# A minibinder for structural protein 3 of phage PAJU2

The target was structural protein 3 of Pseudomonas phage PAJU2, or possibly one domain of it. Its binding site comprised a strand carrying several phenylalanines, a neighbouring helix and the surrounding loops.

Target sequence: AKNNVVKAQGTDLYFIDPDTHVVMNAGCITSLSGIDTSIDQIETTCLNETARSYVAGLATPGTATFSINTNPQDPVHIRLLELKNAGVSLDWAVGWSDGTSAPTAVLDSSGEYDFDVPADRSWLLFEGYMNSFSFEFAQNAVVTSSIGIQVSGEPVLIPKSTS

The 82-residue starting binder faced this site with its first and third helices: DDDDDEEELDRLFAEFFEALKEFNEAINNMRKISASEFLDVLRDLMDAIRKLLSSPGISSEQWNNLDAFLDFLERIEEAMSQ

A model of the two together, with the target as the first chain:
Amino acid sequence: AKNNVVKAQGTDLYFIDPDTHVVMNAGCITSLSGIDTSIDQIETTCLNETARSYVAGLATPGTATFSINTNPQDPVHIRLLELKNAGVSLDWAVGWSDGTSAPTAVLDSSGEYDFDVPADRSWLLFEGYMNSFSFEFAQNAVVTSSIGIQVSGEPVLIPKSTS
Amino acid sequence: DDDDDEEELDRLFAEFFEALKEFNEAINNMRKISASEFLDVLRDLMDAIRKLLSSPGISSEQWNNLDAFLDFLERIEEAMSQ
Repeated sequence: AKNNVVKAQGTDLYFIDPDTHVVMNAGCITSLSGIDTSIDQIETTCLNETARSYVAGLATPGTATFSINTNPQDPVHIRLLELKNAGVSLDWAVGWSDGTSAPTAVLDSSGEYDFDVPADRSWLLFEGYMNSFSFEFAQNAVVTSSIGIQVSGEPVLIPKSTS
Repeated sequence: DDDDDEEELDRLFAEFFEALKEFNEAINNMRKISASEFLDVLRDLMDAIRKLLSSPGISSEQWNNLDAFLDFLERIEEAMSQ
């Protein structure tokens, strides 16, 4: 059996709050599905090869699903439910486990807030709206969240640029 | 009598999982249901958790995690009640 090369520990899902323009951390990703990982390079390749493969897979229309450990004391989960209910399209960033830096939001030349991502981490950027959100009681003791995002447009993969 | 505690716990968890299923459905249909309907489903889940928290059969780990989840749900109820 093959392991998914996306490590649960140290991989984070971020979004830009459309009202405050603050980057929020939705949580540490425990699993990721709905992104096509059919390329053979996930287990054997450099980031540039992996980056190209993930972009190709995510270009397929559909839902990316993220499983996230829930921190019940983190107010981000109430905000996520509000944004899901509003049906708004958000900017999302996945930060890979090859770094720990958080992104920021900056005003771009077209007057829209976009992610400014650190070069010491690999990133997958995409737009989309939440089309599902559920809580699960895993292992009879742990509450987790499952977030489905309908991806729109072309995702962008930005490989870590320093070693 | 302690003889039936395990059977009662199984029944309470079954009620909890059914309430959780209904709550997840309500979350995913929030645009199609009223706030009152959503709050009813939320409160049913909270009640199911309270029954589990009162059960002598649950473990300390289960108790702590369910109590934290209940606290989160109470925050949602407060936010939705305006």

All structures and outcomes here were predicted by computation, and none was tested in an experiment. Each round mutated the best binder so far, called the reference, and was judged against it.

## The target strand and its flanks

Round 1 changed alanine 68 to phenylalanine, and predicted binding was preserved. Both side chains rested against target Pro72, so this loop seemed to tolerate a ring without rewarding it. The starting design remained the reference.

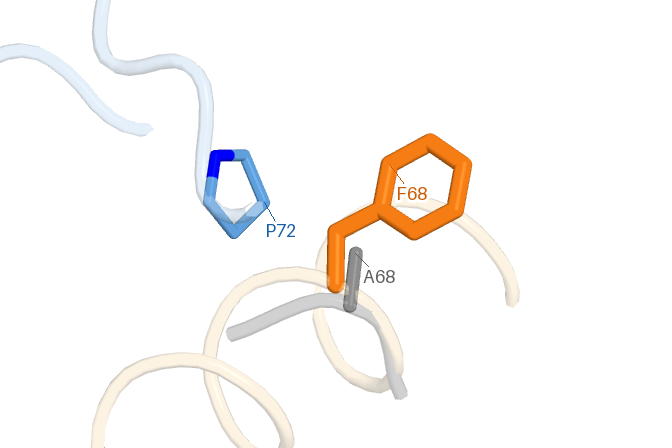
Alanine 68 to phenylalanine beside target Pro72, with the old side chain in gray, the new one in orange and the target in blue. Here and below, any dashes link polar atoms that lie close in one sampled model; the text follows the consensus of the predictions, so the two can differ.

Round 2 combined leucine 20 to glutamine, methionine 30 to tyrosine and isoleucine 76 to leucine, which the modelled complex suggested would loosen binding. Where Leu20 had only grazed the strand, Gln20 met target Glu136 and hydrogen-bonded to the backbone of target Phe137. Positions 30 and 76 still touched target Asn85 and Leu81, respectively. These contacts did not explain the decline, and the set was dropped.

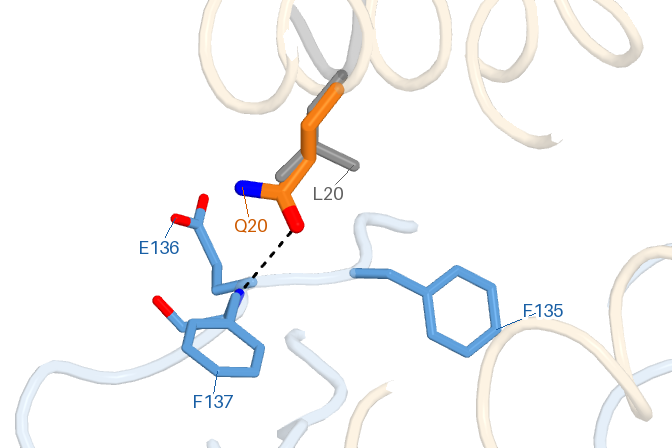
Leucine 20 to glutamine beside target Phe135, Glu136 and Phe137.

With leucine 20 to phenylalanine, asparagine 28 to isoleucine and arginine 31 to tryptophan in round 3, the binder was expected to grip far more loosely than the reference. It could not be placed reliably on the target. Binder Asn28 had hydrogen-bonded to the target backbone at Phe133, and Arg31 at Asn85 and Ala86. Hydrophobic replacements may have suited those polar groups poorly, but no single mutation could be blamed.

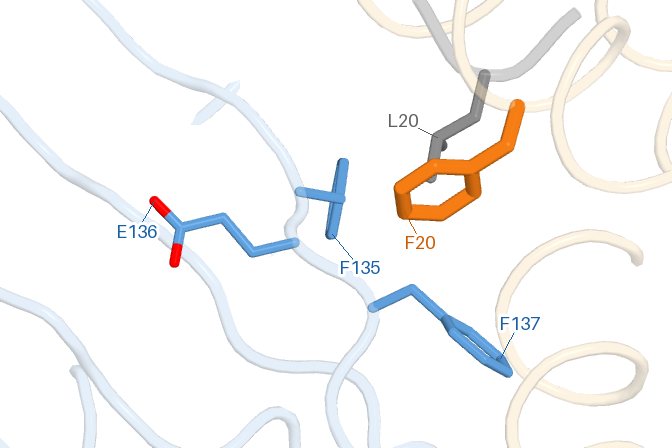
Leucine 20 to phenylalanine near target Phe135, Glu136 and Phe137.

In the round 4 model, phenylalanine 16 to tryptophan, phenylalanine 69 to methionine and arginine 75 to tyrosine appeared to leave the binder far worse at binding. No trustworthy complex emerged. In the reference, binder Phe16 lay against target Phe137, and binder Phe69 against target Phe135 and Val143, so reshaping both may have disturbed the hydrophobic centre of the interface.

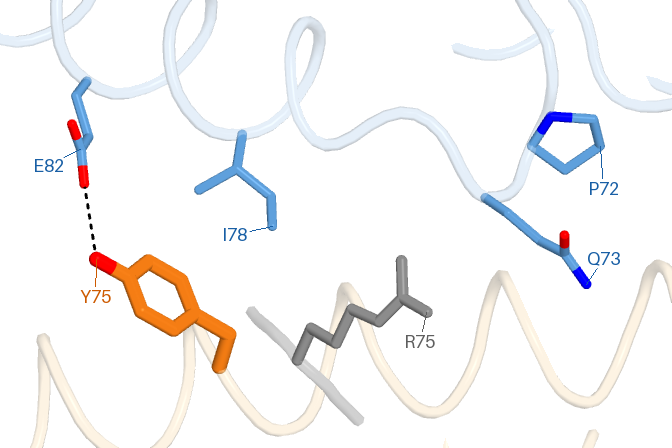
Arginine 75 to tyrosine with target Pro72, Gln73, Ile78 and Glu82.

Round 5 changed methionine 30 to leucine, and computed binding was impaired. Leucine still touched target Asn85, but binder Asn28 lost its packing with target Ser132, as did binder Ile76 with target Leu81, while contacts formed elsewhere. The branched side chain may have fitted the target helix less well than flexible methionine and shifted the binder.

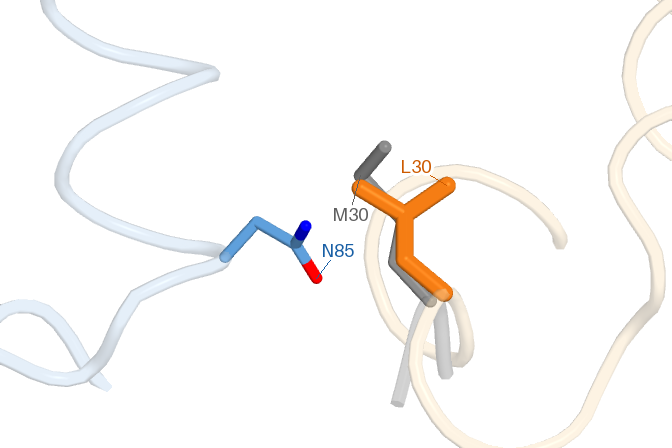
Methionine 30 to leucine next to target Asn85.

For round 6, the modelling suggested that asparagine 24 to valine, glutamine 62 to leucine and alanine 68 to phenylalanine greatly loosened binding. The binder's position became uncertain. Its Asn24 and Gln62 had hydrogen-bonded to the target backbone at Phe135 and Asn140, which hydrocarbon side chains cannot do. Since Phe68 alone had been neutral, losing one or both amides was the likelier cause.

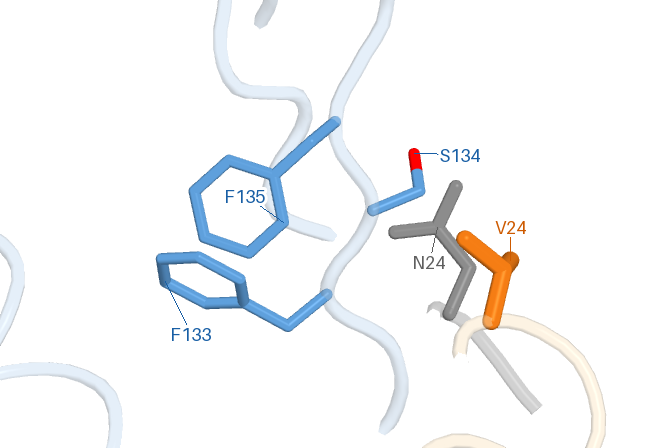
Asparagine 24 to valine alongside target Phe133, Ser134 and Phe135.

Once round 7 had changed asparagine 24 to phenylalanine, asparagine 65 to tyrosine and arginine 75 to valine, the predicted grip was far looser than that of the reference. The original residues had hydrogen-bonded to the target backbone at Phe135, Ala141 and Pro72, respectively. Lost bonds and crowding by the new rings were both plausible, though the modelled complex was too uncertain to tell.

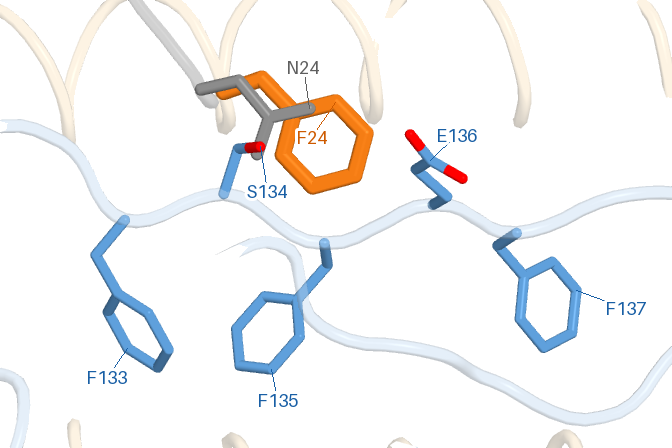
Asparagine 24 to phenylalanine along the target strand from Phe133 to Phe137.

In round 8, methionine 30 to leucine, arginine 31 to asparagine and phenylalanine 69 to isoleucine appeared to make the modelled binder much worse at binding. Its new contacts could not be assigned with confidence. Leu30 had already been unfavourable alone. In addition, the shorter Asn31 may have failed to reach the target backbone, and Ile69 may have covered target Phe135 less fully than a ring.

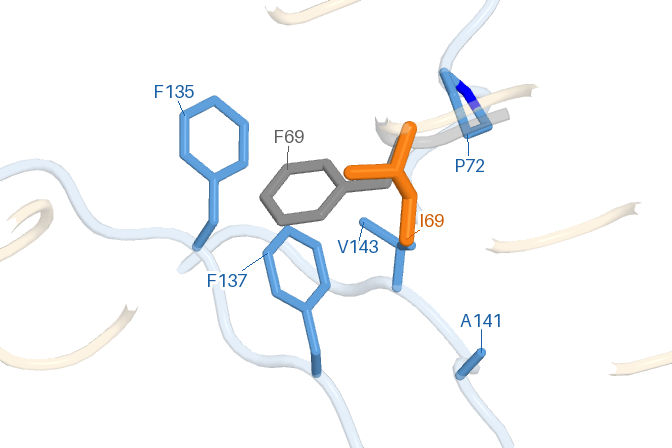
Phenylalanine 69 to isoleucine among target Pro72, Phe135, Phe137, Ala141 and Val143.

Under asparagine 28 to aspartate in round 9, predicted binding was about unchanged. Asn28 had touched target Ser132 and hydrogen-bonded to the backbone of target Phe133, whereas aspartate only brushed them. Either that bond mattered little, or new packing elsewhere, including binder Leu20 against target Glu136, made up for it. The starting design was still the reference.

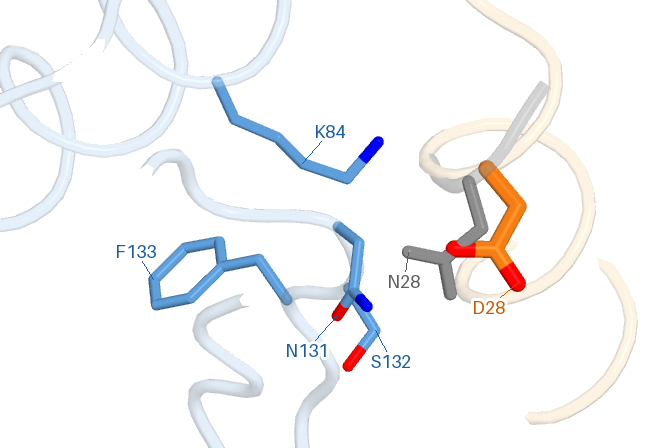
Asparagine 28 to aspartate near target Lys84, Asn131, Ser132 and Phe133.

## Around target Phe137

Round 10 changed phenylalanine 17 to tryptophan, and the modelled complex pointed to looser binding. The larger ring still lay on target Phe137, but binder Leu66 lost contact with that residue. Hydrogen bonds from binder Arg31 and Asn65 to the target backbone also disappeared. Despite some new contacts, the indole may have taken up room that its neighbours needed.

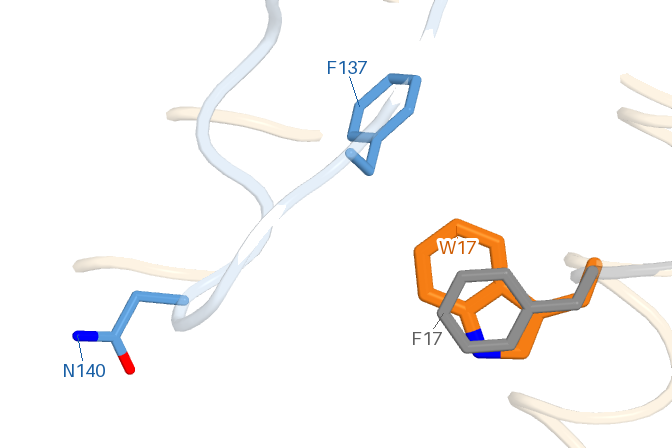
Phenylalanine 17 to tryptophan beside target Phe137 and Asn140.

After leucine 66 to glycine in round 11, the binder was expected to hold the target more loosely. Glycine kept almost none of leucine's contact with target Phe137, and binder Phe17 traded that ring for target Gln139. Removing the side chain probably left Phe137 poorly covered, and glycine may also have destabilised the binder's third helix.

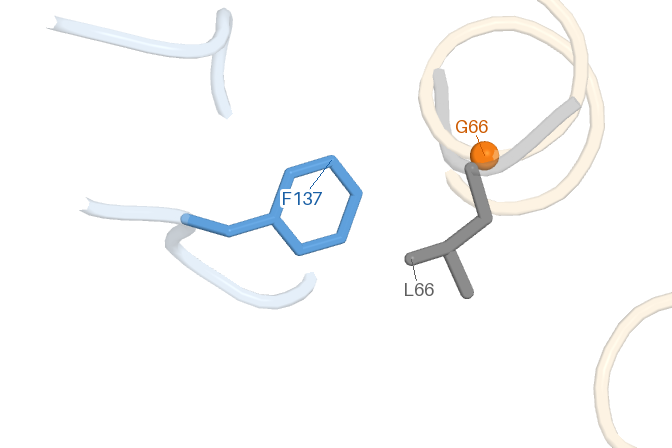
Leucine 66 to glycine opposite target Phe137.

In the round 12 model, arginine 31 to threonine, glutamine 62 to alanine and leucine 66 to methionine appeared to leave the binder worse at binding. Met66 maintained contact with target Phe137, but Thr31 scarcely reached target Asn85, and Ala62 had no stable partner. Losing the hydrogen bonds from Arg31 and Gln62 to the target backbone was a plausible cause, although the mutations were not separated.

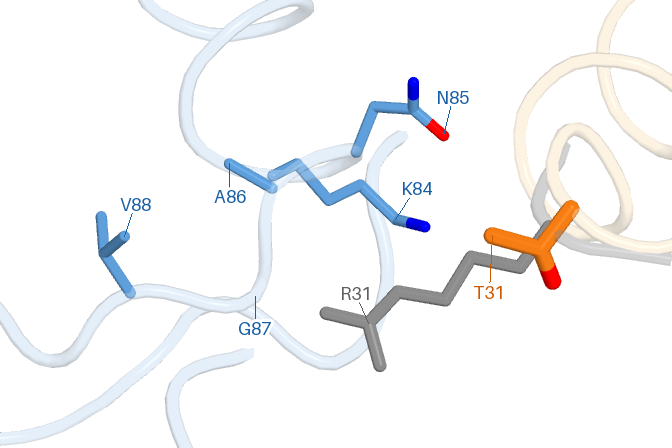
Arginine 31 to threonine beside target Lys84, Asn85, Ala86 and Gly87.

## The target helix and the loop before it

Round 13 tried arginine 75 to tyrosine alone, and computed binding was preserved. Tyrosine kept the contact with target Ile78 but gave up the hydrogen bond to the backbone of target Pro72. That bond therefore seemed dispensable, and this mutation was unlikely to explain round 4 by itself. It was not carried forward.

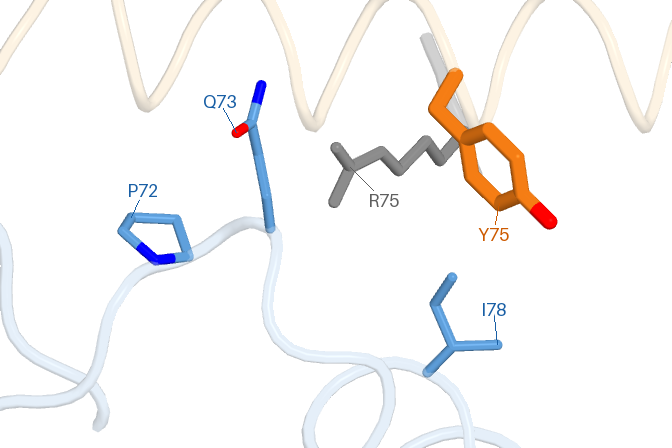
Arginine 75 to tyrosine near target Pro72, Gln73 and Ile78.

Round 14 changed phenylalanine 72 to leucine, which the modelled complex suggested would tighten binding greatly. The ring had touched target Pro72, His77 and Phe135. Leucine retained His77 and Phe135, and binder Ile76 now reached Phe135 as well. A smaller side chain that was still hydrophobic may have let the third helix settle more snugly into the site. This design became the reference.

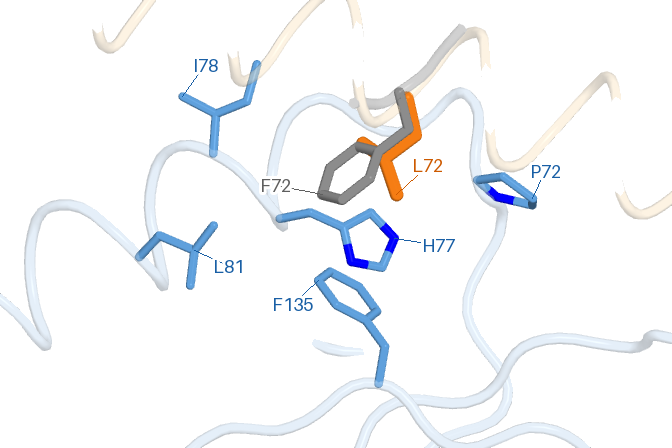
Phenylalanine 72 to leucine among target Pro72, His77, Ile78, Leu81 and Phe135.

## The two ends of the interface

With glutamate 61 to lysine, asparagine 65 to alanine and methionine 80 to phenylalanine in round 15, the binder was predicted to grip more tightly than the reference. Phe80 lay against target Leu81 and Glu82, which methionine had only skimmed. Ala65 stayed on target Ala141 but lacked the hydrogen bond that Asn65 made, in this reference, to the backbone of target Asn140. Position 61 hardly touched the target before or after. Wider coverage of the target helix could account for the gain, though no mutation was isolated. All three were carried forward.

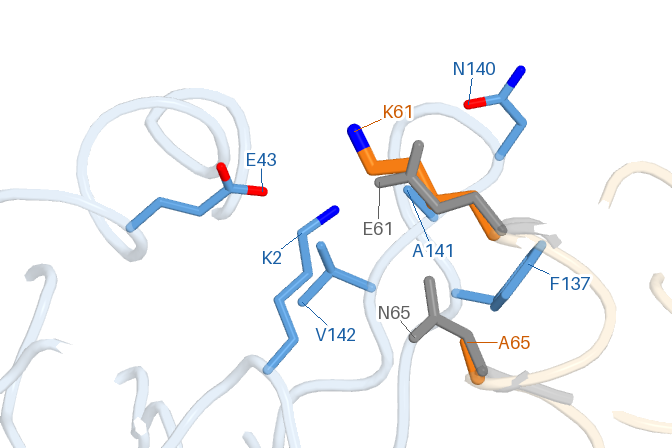
Asparagine 65 to alanine and glutamate 61 to lysine near target Phe137, Asn140, Ala141 and Val142.

In the round 16 model, arginine 31 to tyrosine, lysine 61 to tyrosine and phenylalanine 69 to valine appeared to leave the binder far worse at binding. Tyr31 kept the hydrogen bonds to the target backbone and extended them to Gly87, while Tyr61 remained peripheral. Val69 held target Val143 but lost Phe135. Binder Ile76 also came away from Phe135, and binder Phe80 from target Leu81. This made the smaller residue at 69 the leading suspect, and the set was discarded.

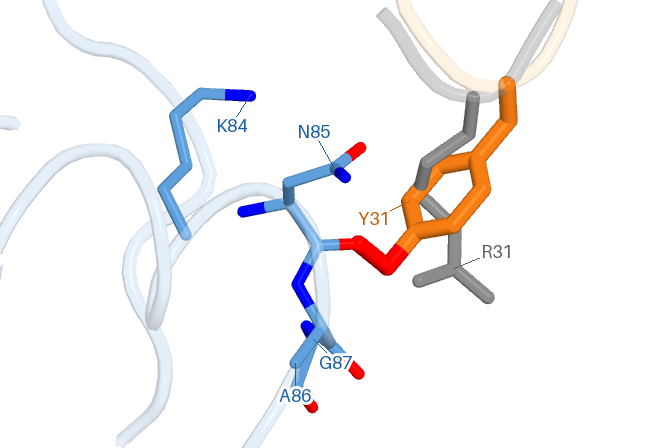
Arginine 31 to tyrosine alongside target Lys84, Asn85, Ala86 and Gly87.

Round 17 combined phenylalanine 17 to tyrosine, lysine 61 to asparagine and glutamine 62 to histidine, and predicted binding was slightly improved. Tyr17 stayed on target Phe137 and added a hydrogen bond to its backbone, with less bulk than the tryptophan of round 10. Gln62 had no lasting contact in this reference, whereas His62 met target Phe137 and Ala141 and hydrogen-bonded to the backbone of target Gln139. Asn61, like lysine, only brushed target Ala141. Either polar ring may have helped by pairing packing with a hydrogen bond. All three mutations were kept.

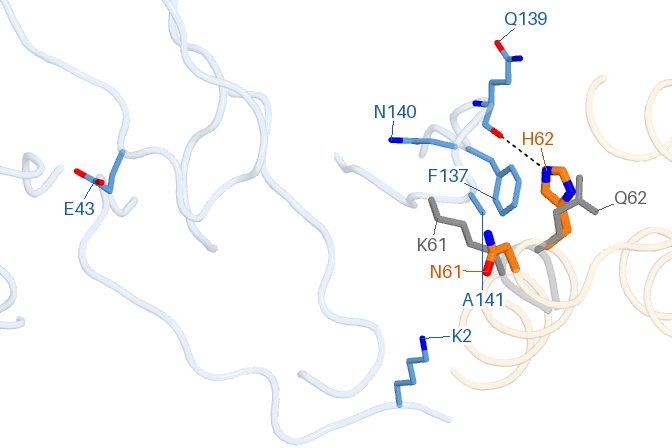
Glutamine 62 to histidine and lysine 61 to asparagine near target Phe137, Gln139, Asn140 and Ala141.

## The whole interface

The best design came from round 17: DDDDDEEELDRLFAEFYEALKEFNEAINNMRKISASEFLDVLRDLMDAIRKLLSSPGISSNHWNALDAFLDLLERIEEAFSQ

It differed from the start by Tyr17, Asn61, His62, Ala65, Leu72 and Phe80. Its predicted binding was far better than that of the starting design, and its interface was modelled with confidence.

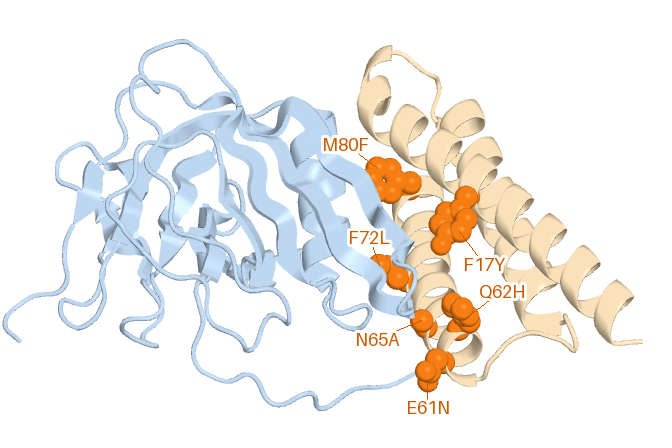
The final complex, with the target in pale blue, the binder in pale orange and the side chains that differ from the start as orange spheres.

The predictions favoured closely fitted hydrophobic cover for target Phe135 and Phe137. Binder Leu20, Phe23, Ile27, Phe69, Leu72 and Ile76 surrounded the former, while Phe16, Tyr17, His62, Ala65 and Leu66 surrounded the latter. Leucine in place of phenylalanine at 72 was the only gain traced to a single mutation. Along the target helix, the models preferred methionine to leucine at binder position 30. Phenylalanine at 80, alanine at 65 and polar rings at 17 and 62 were favoured as parts of combinations.

Around this centre, the predictions favoured side chains able to hydrogen-bond to the target backbone, notably binder Asn24 and Arg31, although these were only ever replaced alongside other mutations. Binder positions 28, 68 and 75 each tolerated a substitution, and position 61 had little contact in the later designs.

The models argued against tryptophan at 17, leucine at 30 and glycine at 66, each unfavourable alone. Every combination that replaced Asn24 with a hydrophobic residue, or Phe69 with a non-aromatic one, was predicted to bind far worse, so the safer choices were an amide at 24 and an aromatic ring at 69.